# Side-chain swaps in a nanobody against an archaeal signalling protein

The target is an Archaeoglobi signal-transduction protein containing cAMP-binding and CBS domains.

Target sequence, possibly only part of the protein: MPHNIPVKEIMTREVCTASLEDSLLNASRKMLECGVGSIVVLDNGNPVGIVTEKDILEKVVSRNKTPSEVLLKDIMTTPLIVINPMTSLREAAQIMLKKGIRRLPIVNENRLVGIITDNDILSVSLDLIESNEIKNYKMLLRESEYEDVRFGKCEKCGKFYDNLVEYNGLKLCEDCAELNEG

Starting nanobody, numbered sequentially rather than by an antibody scheme: QVQLVESGGGLVQAGGSLRLSCAASGRTSSLGVMAWFRQAPGKEREFVAAVSFFGNTDYADSVKGRFTISRDNAKNTVFLQMNSLKPEDTAVYYCAADLAASIFPDADYYDYWGQGTQVTVSS

Predicted structure:
Amino acid sequence: MPHNIPVKEIMTREVCTASLEDSLLNASRKMLECGVGSIVVLDNGNPVGIVTEKDILEKVVSRNKTPSEVLLKDIMTTPLIVINPMTSLREAAQIMLKKGIRRLPIVNENRLVGIITDNDILSVSLDLIESNEIKNYKMLLRESEYEDVRFGKCEKCGKFYDNLVEYNGLKLCEDCAELNEG
Amino acid sequence: QVQLVESGGGLVQAGGSLRLSCAASGRTSSLGVMAWFRQAPGKEREFVAAVSFFGNTDYADSVKGRFTISRDNAKNTVFLQMNSLKPEDTAVYYCAADLAASIFPDADYYDYWGQGTQVTVSS
């Protein structure tokens, strides 16, 4: 359970964004290029709304509107519900459940600094559960000699751990660090 | 669980000032928005003022220019400086908060509420 991990530790920092006056056609193409299901709408650099796949279905496709003629300001979810970077994963999940949303832009001093999704929270939770099961077996067999770094993403296997070590300039999980031994 | 505790209420003459405070305790890294609502006898609870984690504020029209909201993020504490008080400001004042940082004047938005503190303004 990711109790006190702040969202800044796992958030997506390169947020897919568009402006109020962008067409939905251009924004949809950008969403595909970014590989995301939502796009944050900026007004002079300030995050003011979000457009999701649900918004597109409800407000455009189901209404038989032409995407090139629809501006984001006319369909975006607003006001934007945001969180600060020190919000914990648990708190972010609570907000998503209570408010019925799946994505939270992360803002610092009115500046967009990241975004977190329900899938991000689930992925981290699953990685931590799996790591703890393997860690228990390895504590019975041998001790690690590598420096513990902290929570983060292993640069080799790509999963999240709470016990990363530094090995040859890389932040690795214990398993990946052991494979590089010798 | 977040617990909100208000203080600073009391009796004051019209034209006077009071400063309310509300401290949050519990397991939270930081509250995203803190707000004040008030309820006079026989009336619905109404929005007074809110302040986000980053200092954005909003005020009800009836208190603009007379009330100032501020917060101390490190202590999760919100303050309401009430100047030029009028008898119609008499109410129980409630501290409210939410984990998200967005400001909404709708009471249903806020997940956490204090017990309230009485403010009475005599004519």

Nothing here is measured: all structures and outcomes are computed predictions.

## 1. Positions 53 and 54

Is it true that p.Phe53Gly with p.Phe54Gln leaves predicted binding unaffected? Yes, essentially, so the starting design remains the running best.

In CDR2, Gly53 loses the contact with target Asn84. Gln54 trades packing on target Asn84, Val107 and Asn108 for hydrogen bonds to Asn108 and the Glu109 backbone, while binder Ala101 gains target Ile83. Gains and losses may cancel.

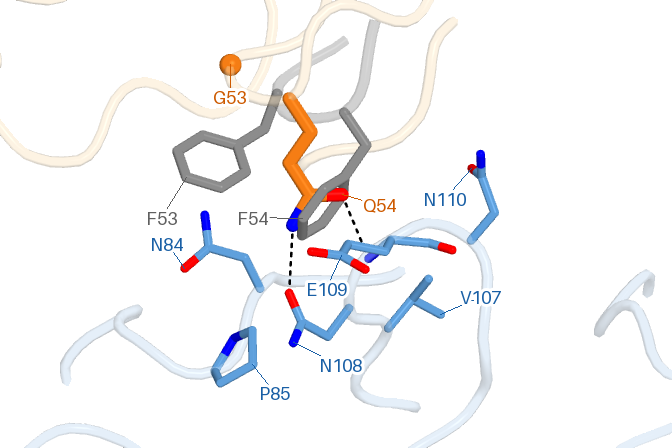
Swaps p.Phe53Gly and p.Phe54Gln, with old side chains gray, new ones orange, and target residues including Asn84 and Asn108 blue. Each close-up shows one of several predicted models, with close polar atoms joined by dashes; the description keeps to bonds found in a majority of the models.

## 2. Positions 99, 101 and 102

Would p.Leu99Ile, p.Ala101Thr and p.Ser102Ala make predicted binding worse or better? Much worse, with no reliable placement on the target.

In the original CDR3, Leu99 rests on target Glu91 and Ile95, Ala101 pairs backbones with target Val82, and Ser102 hydrogen-bonds to the target backbone at Leu80 and Val82. Branching could disturb this fit, and alanine lacks serine's hydroxyl.

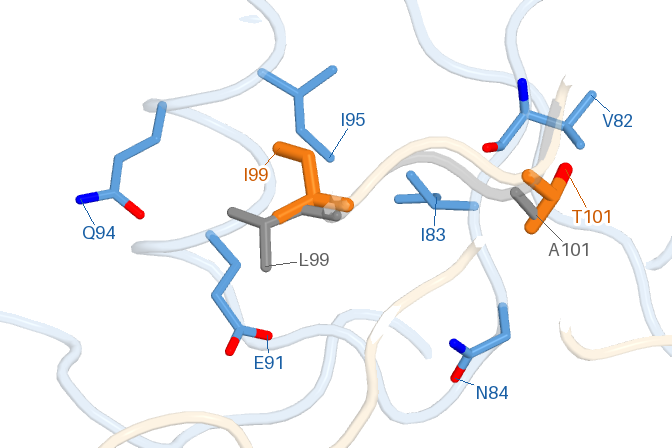
Swaps p.Leu99Ile and p.Ala101Thr, overlaid on the earlier pose near target Val82 and Ile95.

## 3. Positions 53 and 54

Do p.Phe53Val and p.Phe54Asn tend to improve or spoil modelled binding? They improve it, and this variant becomes the running best.

Val53 still sits against target Asn84, whereas Asn54 only grazes the patch its predecessor covered. This largely polar surface may have little use for aromatic rings, though the contacts show no obvious gain.

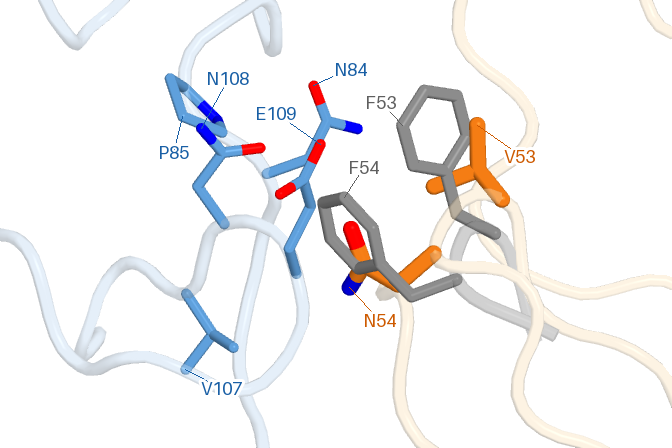
Swaps p.Phe53Val and p.Phe54Asn beside target Asn84, Val107 and Asn108.

## 4. Positions 100 and 104

What is the predicted consequence of p.Ala100Met with p.Phe104Val? Enhanced binding, and both swaps carry forward.

Ala100 touches target Ile95; the longer Met100 reaches target Ile81 and Lys99 instead. Val104 gives up Ile81 but keeps target Pro79, which binder Tyr109 now also contacts. Flexible, nonpolar methionine plausibly suits isoleucine and lysine's hydrocarbon stem, but neither swap is tested alone.

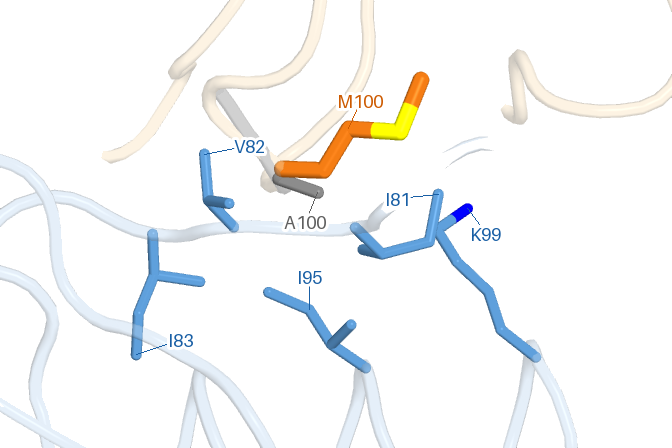
Swap p.Ala100Met among target Ile81, Ile95 and Lys99.

## 5. Positions 99 and 102

Is predicted binding untouched by p.Leu99Lys and p.Ser102Val? No, it drops sharply, and no convincing pose emerges.

Lysine brings a charge where leucine covers the target's hydrophobic Ile95. Valine cannot supply Ser102's side-chain hydrogen bonding to the target backbone. Either could be costly.

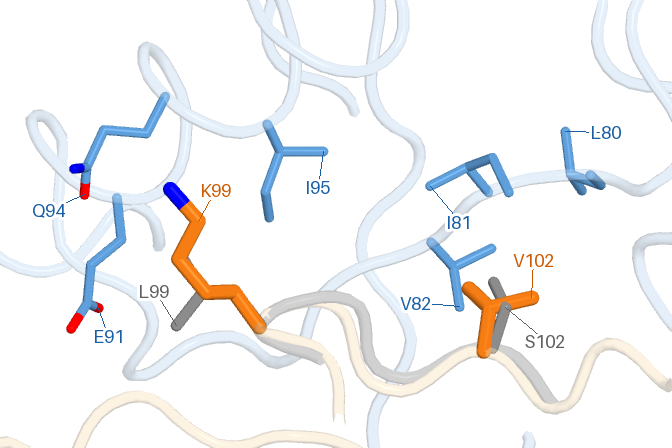
Swaps p.Leu99Lys and p.Ser102Val, overlaid on the earlier pose near target Leu80, Val82 and Ile95.

## 6. Positions 27, 30 and 56

Would p.Arg27Lys, p.Ser30Val and p.Asn56Ser make for a worse or better binder in the model? Better, and all three join the running best.

In CDR1, Arg27 lies near the like-charged target Arg90, while Lys27 makes no lasting contact. Val30 loses serine's hydrogen bond to target Glu91. In CDR2, Ser56 preserves the hydrogen bond to target Asn110. Reduced repulsion may help, although lysine is positive too.

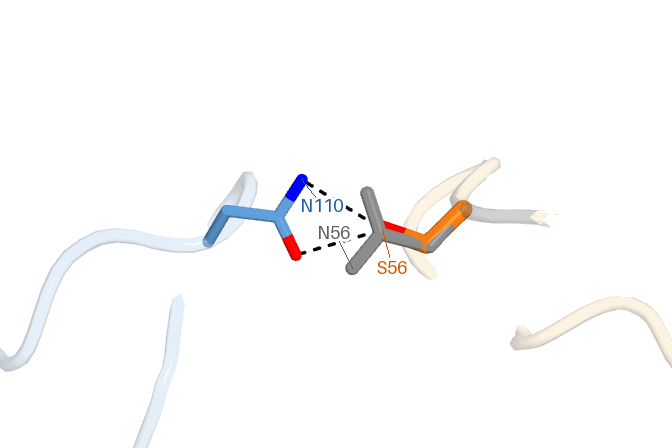
Swap p.Asn56Ser beside target Asn110.

## 7. Positions 54, 102 and 109

Are p.Asn54Asp, p.Ser102Lys and p.Tyr109Pro expected to improve or spoil binding? They spoil it badly, leaving the pose uncertain.

Binder Tyr109 lies against target Pro79 and Ile81 and makes a backbone hydrogen bond to target Lys99. Proline removes the aromatic ring and constrains that backbone. Lys102 may crowd serine's niche, and Asp54 adds negative charge near target Glu109.

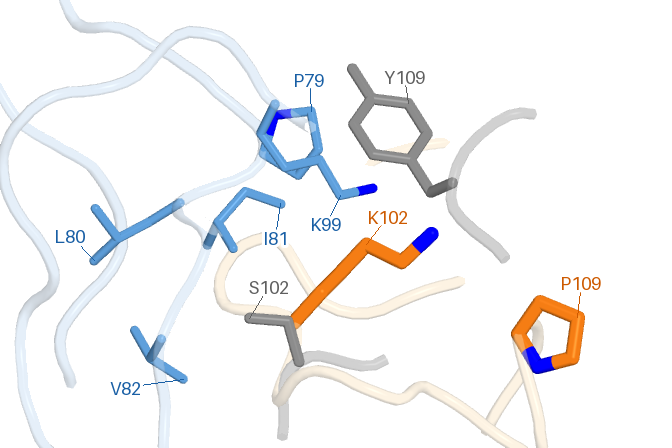
Swaps p.Ser102Lys and p.Tyr109Pro near target Pro79, Ile81 and Lys99.

## 8. Positions 54 and 98

How would you summarise the modelled effect of p.Asn54Val with p.Asp98Ala? Greatly reduced binding, without a dependable pose.

Asn54 makes only glancing contacts, but Asp98 in CDR3 forms a salt bridge with target Lys99. Losing that charge pair is the likelier cause, though it is not isolated.

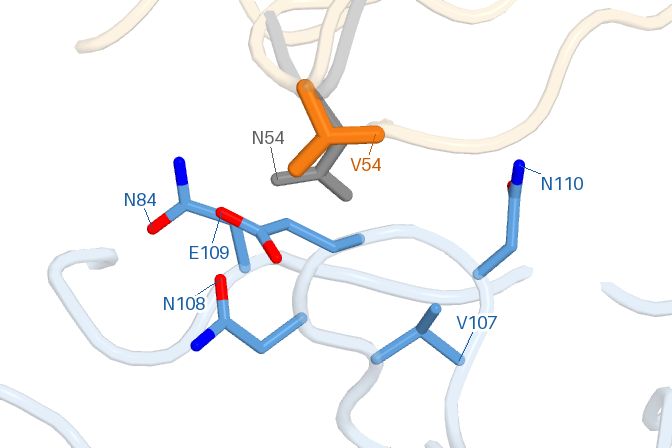
Swap p.Asn54Val, overlaid on the earlier pose near target Asn84 and Asn108.

## 9. Positions 102 and 111

Is it true that p.Ser102Asn and p.Asp111Asn leave predicted binding unchanged? No, it falls a long way.

Asn102 retains the hydrogen bonds to the backbone of target Leu80 and Val82, its packing shifting from Ile81 to Val82. Asn111, now uncharged, brushes target Lys98 just as aspartate does. These contacts do not explain so large a loss.

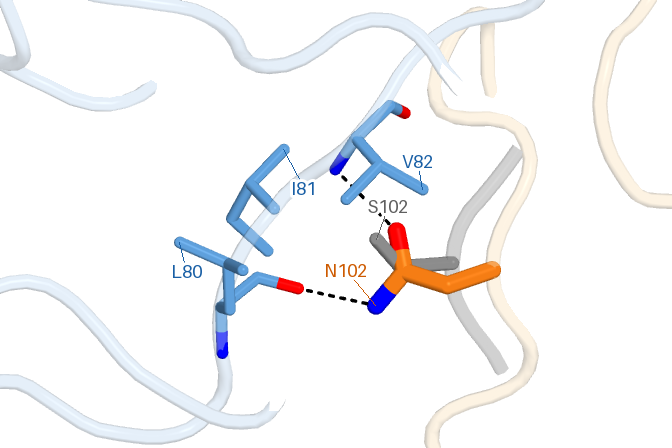
Swap p.Ser102Asn beside target Leu80, Ile81 and Val82.

## 10. Positions 101 and 109

Would modelled binding be worse or better with p.Ala101Tyr and p.Tyr109Pro? Far worse, and the nanobody has no clear placement.

Ala101 nestles against target Val82 and Ile83, where a tyrosine ring probably lacks room. Proline again removes the ring that binder Tyr109 lays on target Pro79 and Ile81.

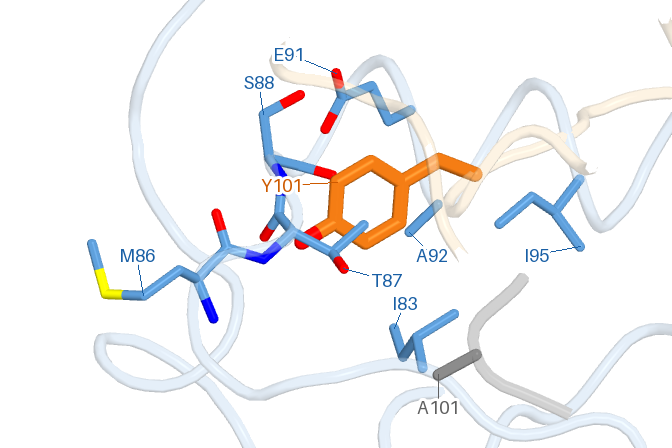
Swap p.Ala101Tyr, overlaid on the earlier pose near target Ile83, Glu91 and Ile95.

## 11. Positions 100 and 104

Do p.Met100Trp and p.Val104Trp help or harm predicted binding? They harm it severely, and no trustworthy pose remains.

Met100 fits against target Ile81 and Lys99, and Val104 against target Pro79. Rigid indole rings may overfill this region, perhaps especially at 100, since 104 accommodates phenylalanine in the starting design.

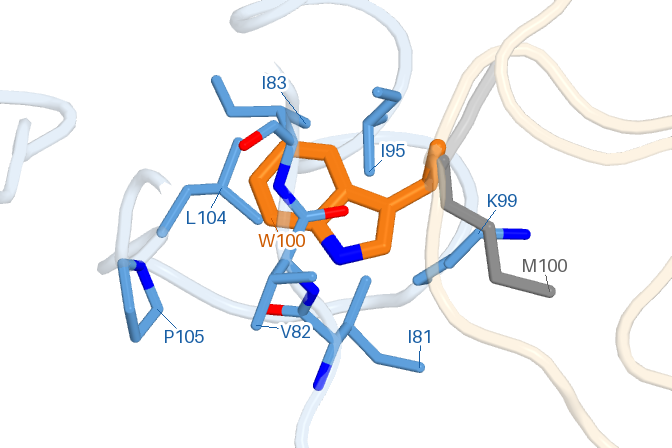
Swap p.Met100Trp, overlaid on the earlier pose near target Ile81, Ile95 and Lys99.

## 12. Positions 54 and 101

What do p.Asn54Ser and p.Ala101Gly mean for predicted binding? A steep reduction, with the pose left unresolved.

Asn54 has little contact to lose. Glycine could still pair backbones with target Val82, but it lacks alanine's methyl for packing on Val82 and Ile83, and may loosen CDR3.

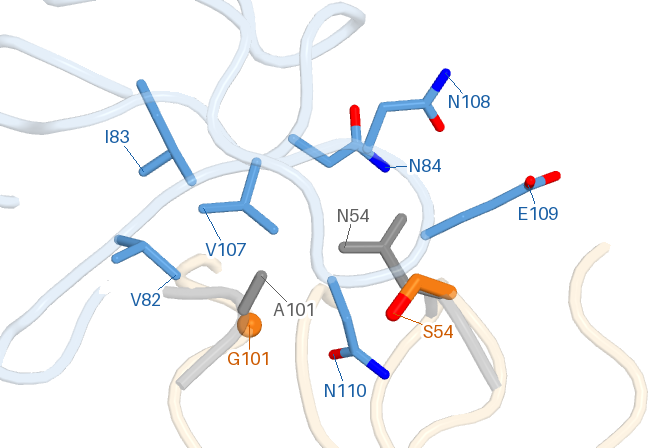
Swaps p.Asn54Ser and p.Ala101Gly, overlaid on the earlier pose near target Val82, Ile83 and Asn108.

## 13. Positions 56, 99 and 104

Does predicted binding stay the same with p.Ser56Lys, p.Leu99Arg and p.Val104Ala? No, it plunges, and the model finds no credible pose.

Arginine puts charge where Leu99 meets target Ile95, and nearby target Glu91 apparently offers no rescue. Lys56 may disrupt the hydrogen bond to target Asn110, while Ala104 offers target Pro79 less surface.

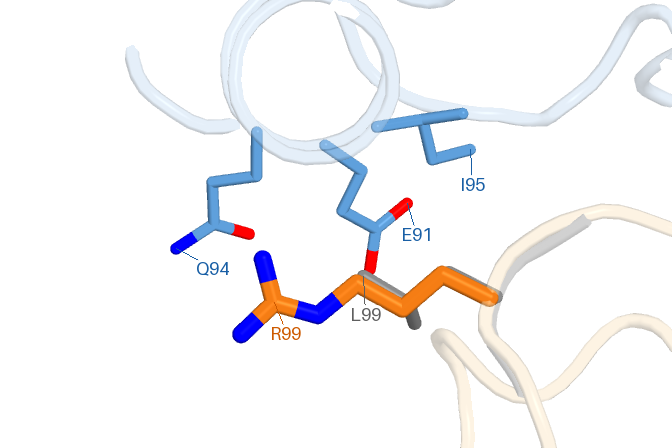
Swap p.Leu99Arg, overlaid on the earlier pose near target Glu91, Gln94 and Ile95.

## 14. Positions 102 and 111

Would p.Ser102Ala and p.Asp111His make expected binding worse or better? Much worse, and the nanobody docks differently.

Ala102 loses the hydrogen bonds to target Leu80 and Val82 and merely skims target Ile129 and Leu140. His111 leaves target Lys98 to pack against and hydrogen-bond with Gln94. The missing hydroxyl may unmoor CDR3, with the new contacts failing to compensate.

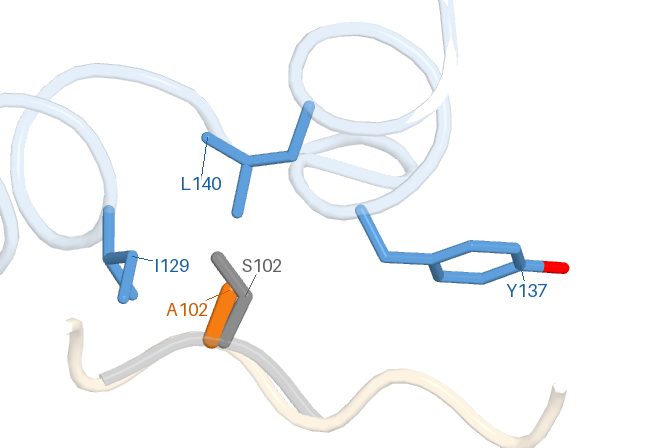
Swap p.Ser102Ala, with the old binder overlaid on the new pose near target Ile129, Tyr137 and Leu140.

## 15. Positions 56 and 104

Do p.Ser56Leu and p.Val104Ile tend to improve or spoil predicted binding? Seemingly neither, so the running best stands.

Leu56 replaces the hydrogen bond to target Asn110 with packing, and Ile104 contacts target Pro79 as valine does. Both positions appear to have some latitude.

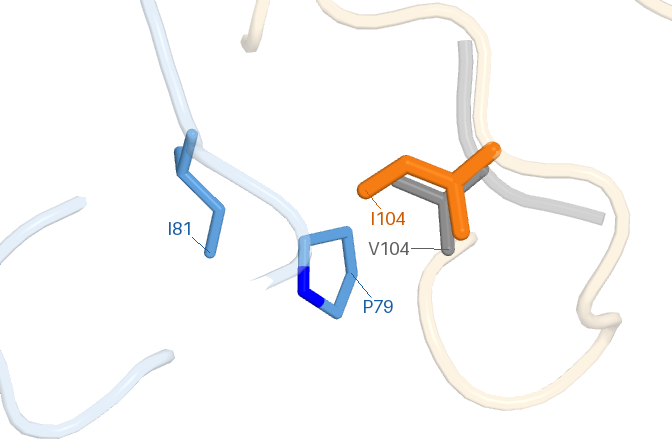
Swap p.Val104Ile beside target Pro79 and Ile81.

## What this target wants

The overall best is variant 6, combining p.Arg27Lys, p.Ser30Val, p.Phe53Val, p.Phe54Asn, p.Asn56Ser, p.Ala100Met and p.Phe104Val. Its modelled interface is confident, and its predicted binding is far better than the starting design's.

Final sequence: QVQLVESGGGLVQAGGSLRLSCAASGKTSVLGVMAWFRQAPGKEREFVAAVSVNGSTDYADSVKGRFTISRDNAKNTVFLQMNSLKPEDTAVYYCAADLMASIVPDADYYDYWGQGTQVTVSS

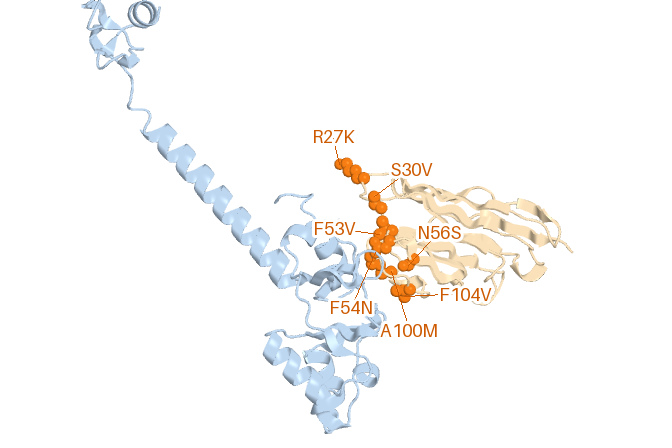
The final complex, with the target pale blue, the binder pale orange and changed side chains as orange spheres.

The predictions favor an interface carried by CDR3, although combined swaps leave individual contributions uncertain. The binder does best with acidic Asp98 facing target Lys99, hydrophobic Leu99 on target Ile95, and flexible Met100 against target Ile81. Small Ala101 and hydroxyl-bearing Ser102 engage the target backbone at Leu80 and Val82. Valine or isoleucine at 104 and aromatic Tyr109 cover target Pro79.

Around that core, the favored design has Ser29 hydrogen-bonding to target Glu91, Val53 on target Asn84, a lightly engaged Asn54, and serine or leucine at 56 against target Asn110.

The predictions argue against replacing binder Leu99, Ala101 or Ser102, since every variant doing so fares far worse. They also caution against removing the charge at 98 or 111, placing tryptophans at 100 and 104, or putting proline at 109.